# Side-chain recognition between an antibody Fv and a Roadblock/LC7 protein

The target was a Roadblock/LC7 domain-containing protein from Candidatus Altarchaeota.

Target sequence: MPESKKESLLRVLKELASIGDIEGSAIVTRDGLLIASDLSADIDAETLAAMSATMVGAAETAVSELKRGTVERVIAEGEQTKLITTGAGPNAVLVSMVNKSANLGLILVEMKRTAHMIEKEME

Starting Fv: VH: QVQLVQSGAEVKKPGASVKVSCKAFGYTFTSYAIHWVRQAPGQGLEWVGLIMPKIGMTNYAQKFQGRVTMTRDTSISTAYMELSRLRSDDTAVYYCARANPDIQGLDIWGQGTMVTVSS VL: DIQMTQSPSSVSASVGDRVTIACRASESVTFFLNWYQQRPGKAPQLLIYAASILQSGVPSRFSGSGSGTDFTLTINSLQPEDFATYYCQQFMNLPATFGGGTKLEIK

The two are predicted to dock like this:
Amino acid sequence: MPESKKESLLRVLKELASIGDIEGSAIVTRDGLLIASDLSADIDAETLAAMSATMVGAAETAVSELKRGTVERVIAEGEQTKLITTGAGPNAVLVSMVNKSANLGLILVEMKRTAHMIEKEME
Amino acid sequence: QVQLVQSGAEVKKPGASVKVSCKAFGYTFTSYAIHWVRQAPGQGLEWVGLIMPKIGMTNYAQKFQGRVTMTRDTSISTAYMELSRLRSDDTAVYYCARANPDIQGLDIWGQGTMVTVSS
Amino acid sequence: DIQMTQSPSSVSASVGDRVTIACRASESVTFFLNWYQQRPGKAPQLLIYAASILQSGVPSRFSGSGSGTDFTLTINSLQPEDFATYYCQQFMNLPATFGGGTKLEIK
């Protein structure tokens, strides 16, 4: 049975989760529509999608005003978790909820690699 | 059984407002966006907007911006669409539909509410 | 806004025929394309999502194909219950726009 594009994206998220410090992740459109998620049941994926897109849009506006290129990623650091976004092609954003104690360097590298895989799946 | 049940048909005069309700059954209301879609008699489907019930965030098609307000009451699992300053070309059946994030499609539709605007 | 153009606007066919309906997006929607069936006097029902995946309970005579901007709904061996109007919808960007519809009539 051929794997659907949705199933391929879910597998990519599951692989990202295997590095241990990612509490959950989602792929969202830049308009805040959910594409795919690997989140615990207590997290509202639709709300995360909408809020993440809003956060990225605001960051893109701010960076554009500074004439310093485009946004590569946005990190929101909470008391217990980090919310990290990175672009995954022109139409999608990868969002991760990351353990506060995580090795951020490794997480950012793996998210960039995962975002590239997402972009390829969505071509 | 998962379903959306809408309020009954309305007849309005130009310039009035209408508020259509959409009550959800059989699923967690706050976990799914509600889209509103209308269909004028003999015409196609037109996207009006959406609401995300948990946080109340909305997005409206540009042609309705300033005339439509979407709200919800999570305590009774009900979404609302209010359209103001009605005119005859607002005559349509108004549907609510649940967006299913697992498929990114409108998988459950209400029965529709006919709104007739007569001069 | 992404415009969705359906063709033909109507088609007459007989039970047992194969019918193909086209949908074109004004810009790429990748695979985020849904098909809905609307029987007269009824609400639309989701038929196909992600361009090609049948919704649960949809007969296998329905199929969808395409990606990017050009999409096709095919009905193999039409049944009496298939005489309805069909709409495509892109679900890539907001507003999540619909095609103009294709009315399938019995001949």

All structures and binding outcomes here were predicted by computation, and none was measured in an experiment.

## Around CDR-H3 and CDR-L3

For the first trial's variant, VH D102→S (numbered sequentially along each chain), the interface was predicted to bind far worse. In CDR-H3, VH D102 had hydrogen-bonded through its backbone to target K6, whereas the variant could not be placed reliably on the target. Serine has the same backbone, so that bond alone did not explain the loss. The aspartate may have shaped the loop or complemented the lysine's charge.

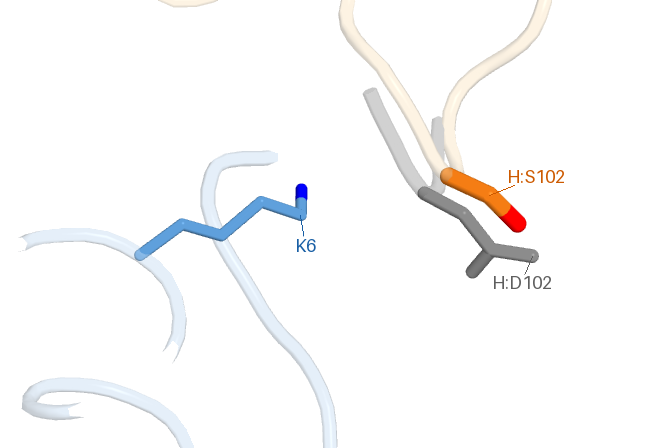
VH D102→S beside target K6, with the old side chain in gray, the new one in orange and the target in blue. The close-ups each come from a single predicted structure, whose polar contacts are dashed; the text follows the consensus of the predictions, so the two can differ.

As a result of VL M92→L, predicted affinity increased, and this variant became the baseline, the best design so far on which further swaps were made. Both side chains rested against target N91, a loop residue facing CDR-L3. Leucine is similarly nonpolar but less flexible, and may have filled the space at a smaller cost in freedom of motion.

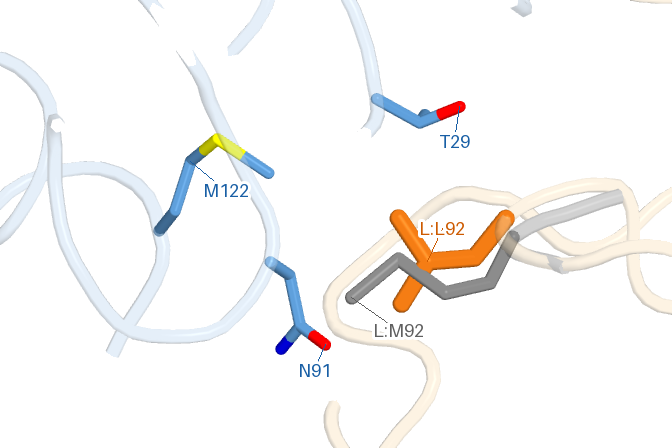
VL M92→L with target T29, N91 and M122.

Under VH A33→P + VH N100→S, the modelled interaction was essentially undisturbed. The proline in CDR-H1 reached target E46, where alanine had made no lasting contact, while VH position 100 had no steady partner before or after. The pair brought no net benefit and was not kept.

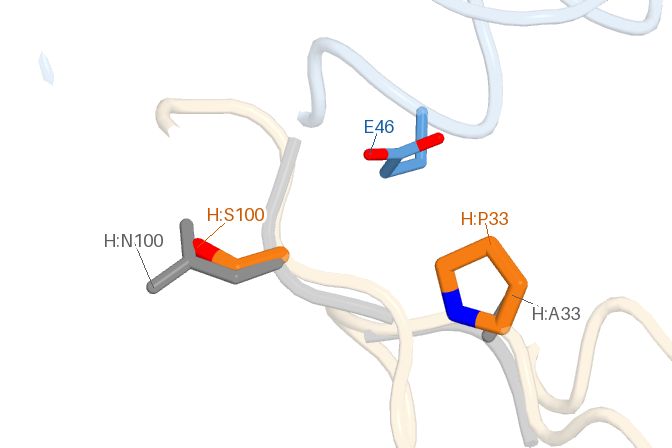
VH A33→P + VH N100→S with target E46.

For the VH A99→N variant, predicted binding was about the same. Alanine had only grazed target E46, and asparagine formed a hydrogen bond to it. The bond may merely have repaid the cost of stripping water from the polar groups. The baseline kept alanine.

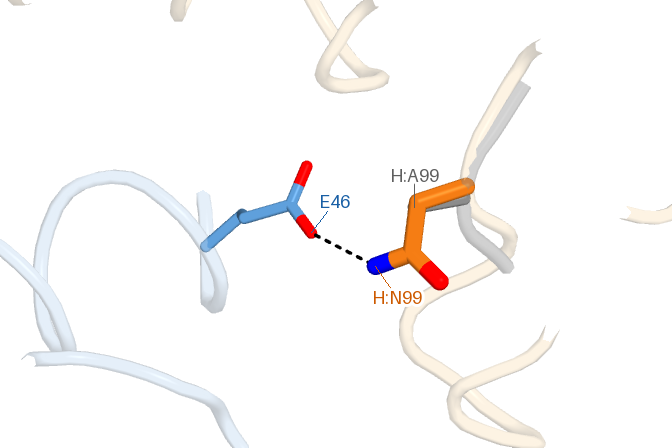
VH A99→N beside target E46.

## Around CDR-L1 and CDR-H2

After VL F31→G, computed affinity roughly held, and the swap was not retained. The CDR-L1 ring had lain against K5 in a target helix, which glycine scarcely reached. VL F32 also lost target M122, and VL L92 lost target N91. In apparent compensation, VL T30 met target K5 and hydrogen-bonded to the backbone of target M122, while the backbone of VH P101 bonded to target K6.

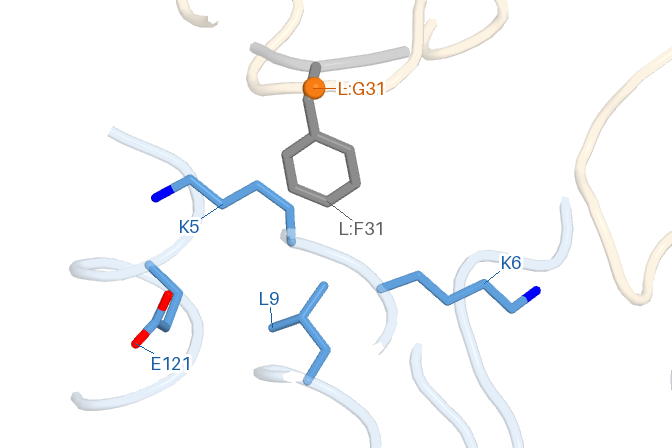
VL F31→G with target K5, K6, L9 and E121.

VL T30→I left the predicted interaction largely undisturbed. Threonine had leaned on target M122, and the more hydrophobic isoleucine touched target N91 as well. The wider contact offered no clear advantage, so threonine stayed.

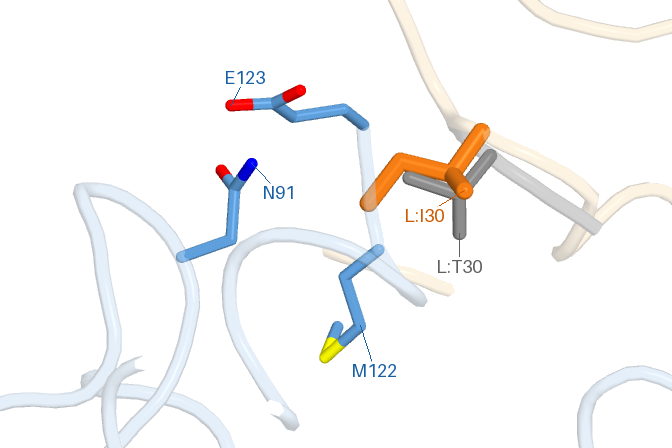
VL T30→I near target N91, M122 and E123.

For the VH M52→D + VL N93→D variant, the interface was predicted to bind far worse. VH M52 in CDR-H2 had covered A50 on a target helix, and VL N93 in CDR-L3 had brushed target D31, L33 and N91. With the aspartates, no dependable bound arrangement emerged. Burying a charge against alanine or bringing an acid near target D31 could each have been costly, but the trial did not separate them.

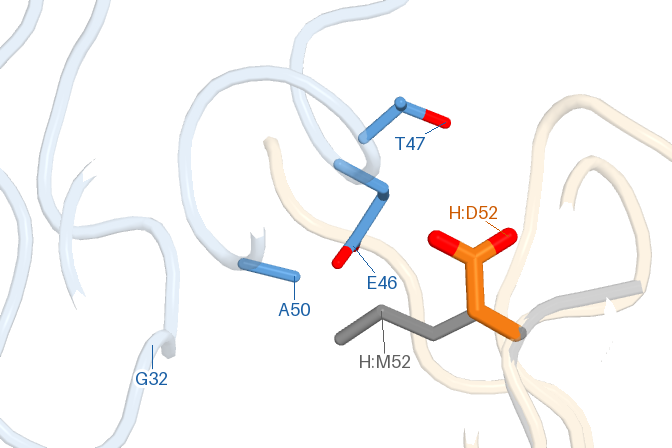
VH M52→D, with the variant laid onto the earlier design's pose, near target G32, E46, T47 and A50.

As a result of VL F32→Y, predicted affinity decreased sharply. Phenylalanine had sat against the nonpolar target residues I35 and M122, and with tyrosine the binding geometry became uncertain. The only addition was a hydroxyl, which suggested that this patch lacked either the room or a polar partner for it.

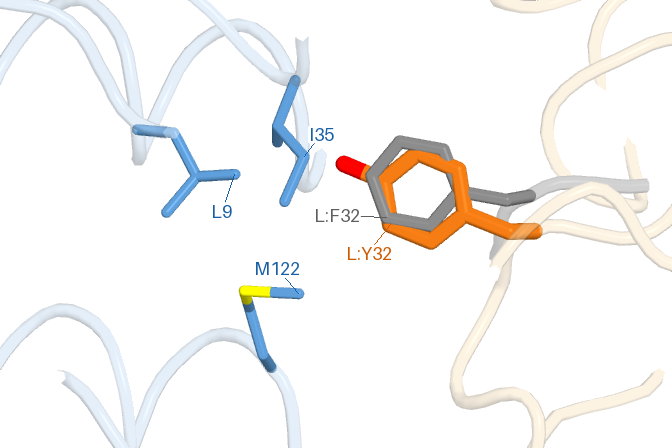
VL F32→Y with target L9, I35 and M122.

## CDR-L3 and the target loops

Due to VL L94→V, the modelled interaction was severely undermined. Leucine had nestled against target D31 and L33, with its backbone hydrogen-bonded to that aspartate. The valine variant had no well-defined placement. Shorter and branched closer to the backbone, valine may have fallen short of the target loop or distorted the bond.

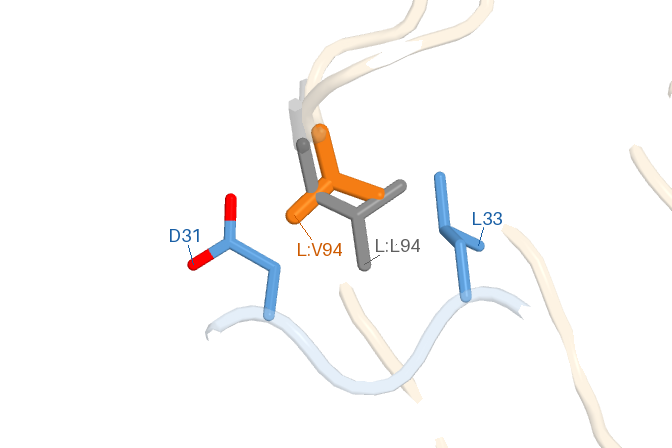
VL L94→V beside target D31 and L33.

For the VH K54→R + VL L94→R variant, predicted binding was far worse. VH K54 had contacted target D44, and VL L94 had held target D31 and L33, but the variant's contacts could not be assigned with confidence. Given the valine result, losing leucine was a plausible cause, although the VH swap might have contributed.

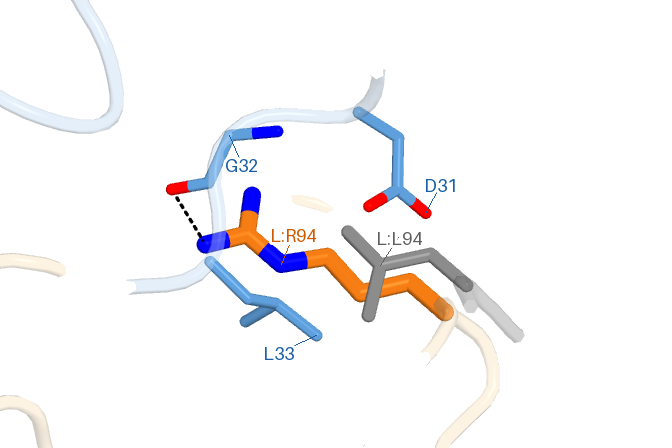
VL L94→R with target D31, G32 and L33.

As a result of VL L92→D, computed affinity decreased steeply. Leucine's contact with target N91 gave way to glancing contact with target T29 and L33. VL F32 lost target M122, while VL F31 gained target I35 and M122, and VH M57 gained target A50. These additions apparently could not offset replacing a nonpolar group with a strongly hydrated carboxylate.

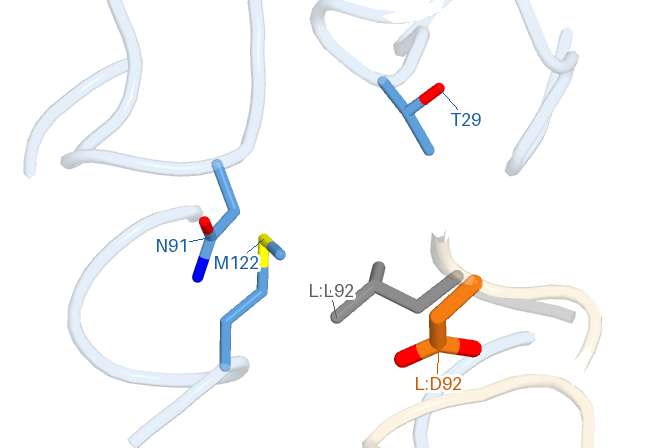
VL L92→D near target T29, N91 and M122.

Due to VL L92→E, the predicted interaction was greatly undermined. Glutamate likewise left target N91 and only skimmed target T29 and L33. The same exchange of contacts occurred at VL F31 and F32, and VH M52 reached target E46. Since the longer acid also fared badly, charge seemed a likelier problem than reach.

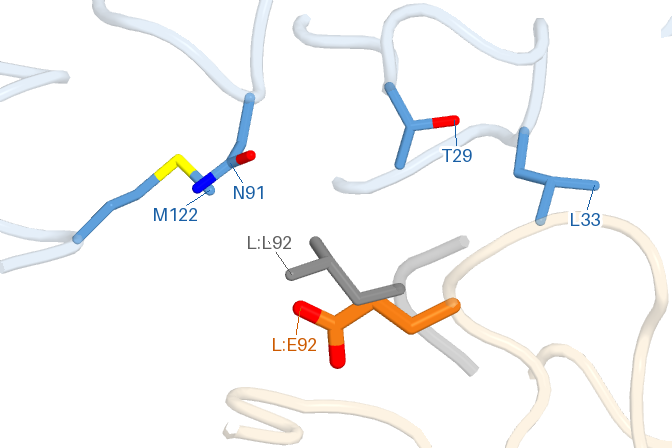
VL L92→E with target T29, L33, N91 and M122.

For the VL F31→Y + VL L94→I variant, the interface was predicted to bind far worse. VL F31 had met target K5, and VL L94 had met target D31 and L33, but the variant yielded no trustworthy complex. Isoleucine branches near the backbone as valine does and may have fitted poorly for that reason, though the tyrosine could not be ruled out. The baseline still carried only VL M92→L.

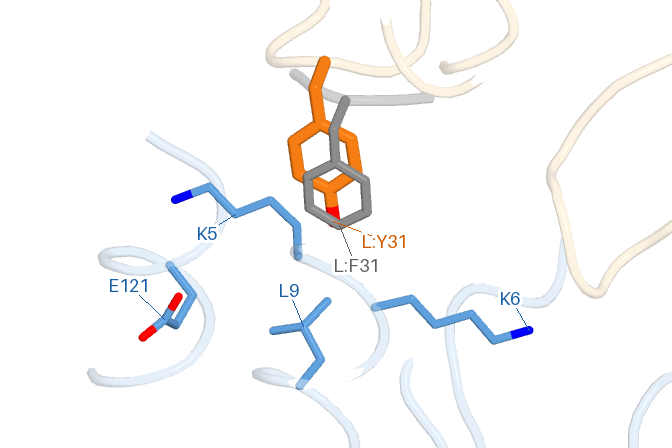
VL F31→Y near target K5, K6, L9 and E121.

As a result of VL I53→N + VL N93→K, predicted affinity increased, and both swaps entered the baseline. VL position 53, in CDR-L2, had no steady target contact in either form. At VL position 93, asparagine had lightly touched target D31, L33 and N91, and lysine remained marginally in touch with target D31 and N91. Elsewhere, VH M57 gained target A50. A positive charge near target D31 may have helped, as may a more polar CDR-L2, but neither swap was tested alone.

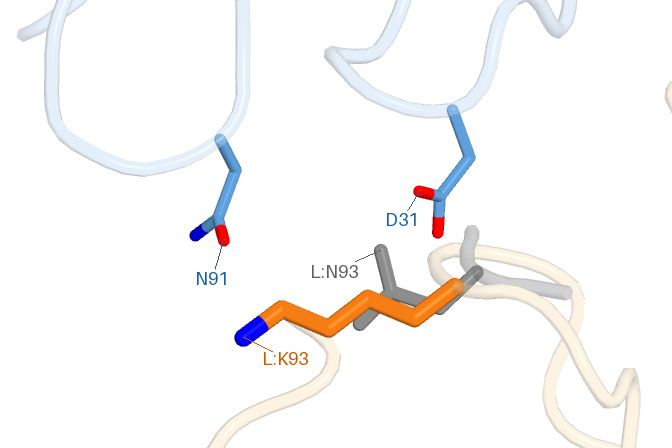
VL N93→K beside target D31 and N91.

## CDR-L1 and the target's C-terminal helix

Due to VL T30→F, the modelled interaction was undermined, and threonine was retained. The ring kept the contact with target M122 and added target E123, while VL K93 hydrogen-bonded to target N91. However, VL F32 lost target M122, VL L92 lost target N91, and VH K54 lost target D44. Since isoleucine had been tolerated here, the bulkier ring may have nudged the Fv out of its better fit.

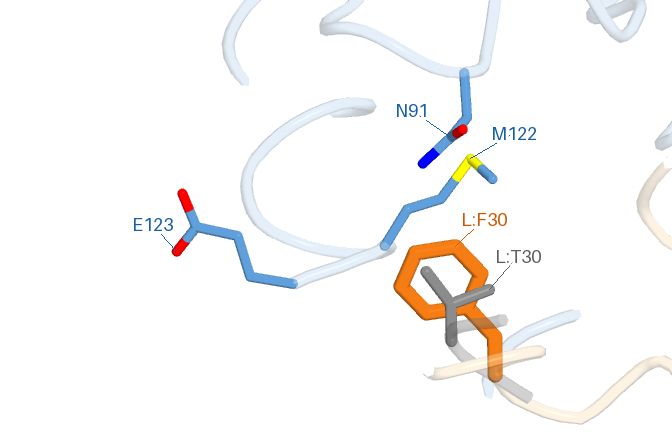
VL T30→F with target N91, M122 and E123.

For the VL F32→L variant, the interface was predicted to bind better, and the swap was kept. Leucine stayed against I35 on a target strand but gave up phenylalanine's contact with target M122, and VH M57 left target A50. These losses did not explain the gain. Taken with the tyrosine result, it suggested a tight nonpolar site better suited to a smaller side chain.

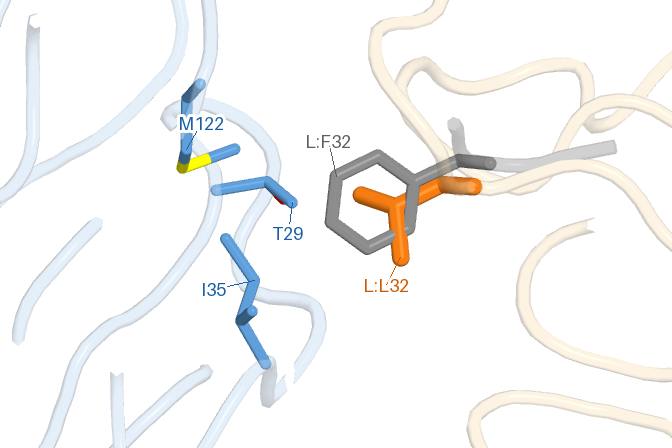
VL F32→L near target T29, I35 and M122.

## The whole interface

The best design carried VL F32→L + VL I53→N + VL M92→L + VL N93→K. It was predicted to bind far better than the starting Fv, with a confidently modelled interface.

Final Fv: VH: QVQLVQSGAEVKKPGASVKVSCKAFGYTFTSYAIHWVRQAPGQGLEWVGLIMPKIGMTNYAQKFQGRVTMTRDTSISTAYMELSRLRSDDTAVYYCARANPDIQGLDIWGQGTMVTVSS VL: DIQMTQSPSSVSASVGDRVTIACRASESVTFLLNWYQQRPGKAPQLLIYAASNLQSGVPSRFSGSGSGTDFTLTINSLQPEDFATYYCQQFLKLPATFGGGTKLEIK

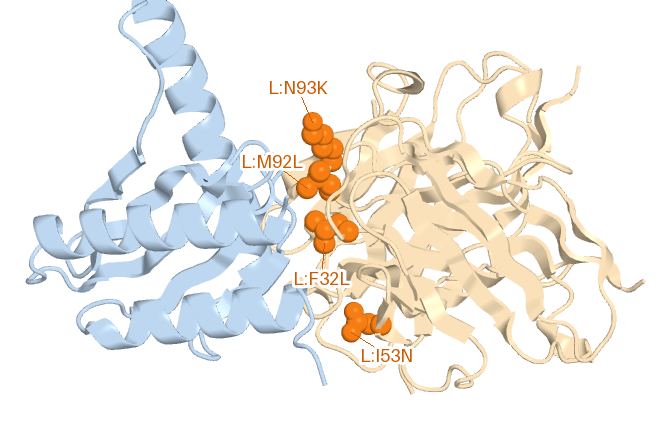
The final complex, with the target in pale blue, the Fv in pale orange and the side chains that differ from the start as orange spheres.

The predictions favored leucine at three VL positions: 32 against target I35, 92 against target T29 and N91, and 94 against target D31 and L33, where its backbone also formed a hydrogen bond. They favored VL N53 and K93 as a pair. VL T30 lay against target N91 and M122 and had tolerated isoleucine, while VL F31 covered target K5, L9 and M122 and had tolerated glycine.

In VH, the predictions strongly preferred aspartate to serine at position 102, beside target K6. Nearby, VH Q104 hydrogen-bonded to target K6 and the backbone of target L34 and I35, and VH P101 rested on target L34 and E46. The nonpolar VH M52, I55 and M57 covered the target helix from E46 to M51, and VH K54 formed a salt bridge with target D44. Of these VH residues, only D102 was tested individually.

The changes to avoid were an acid at VL 92, tyrosine at VL 32, phenylalanine at VL 30, the paired aspartates at VH 52 and VL 93, and the tested replacements of VL L94 and VH D102. Overall, predicted binding favored well-fitted, medium-sized nonpolar side chains at the key VL sites, and added contacts alone were no guide to improvement.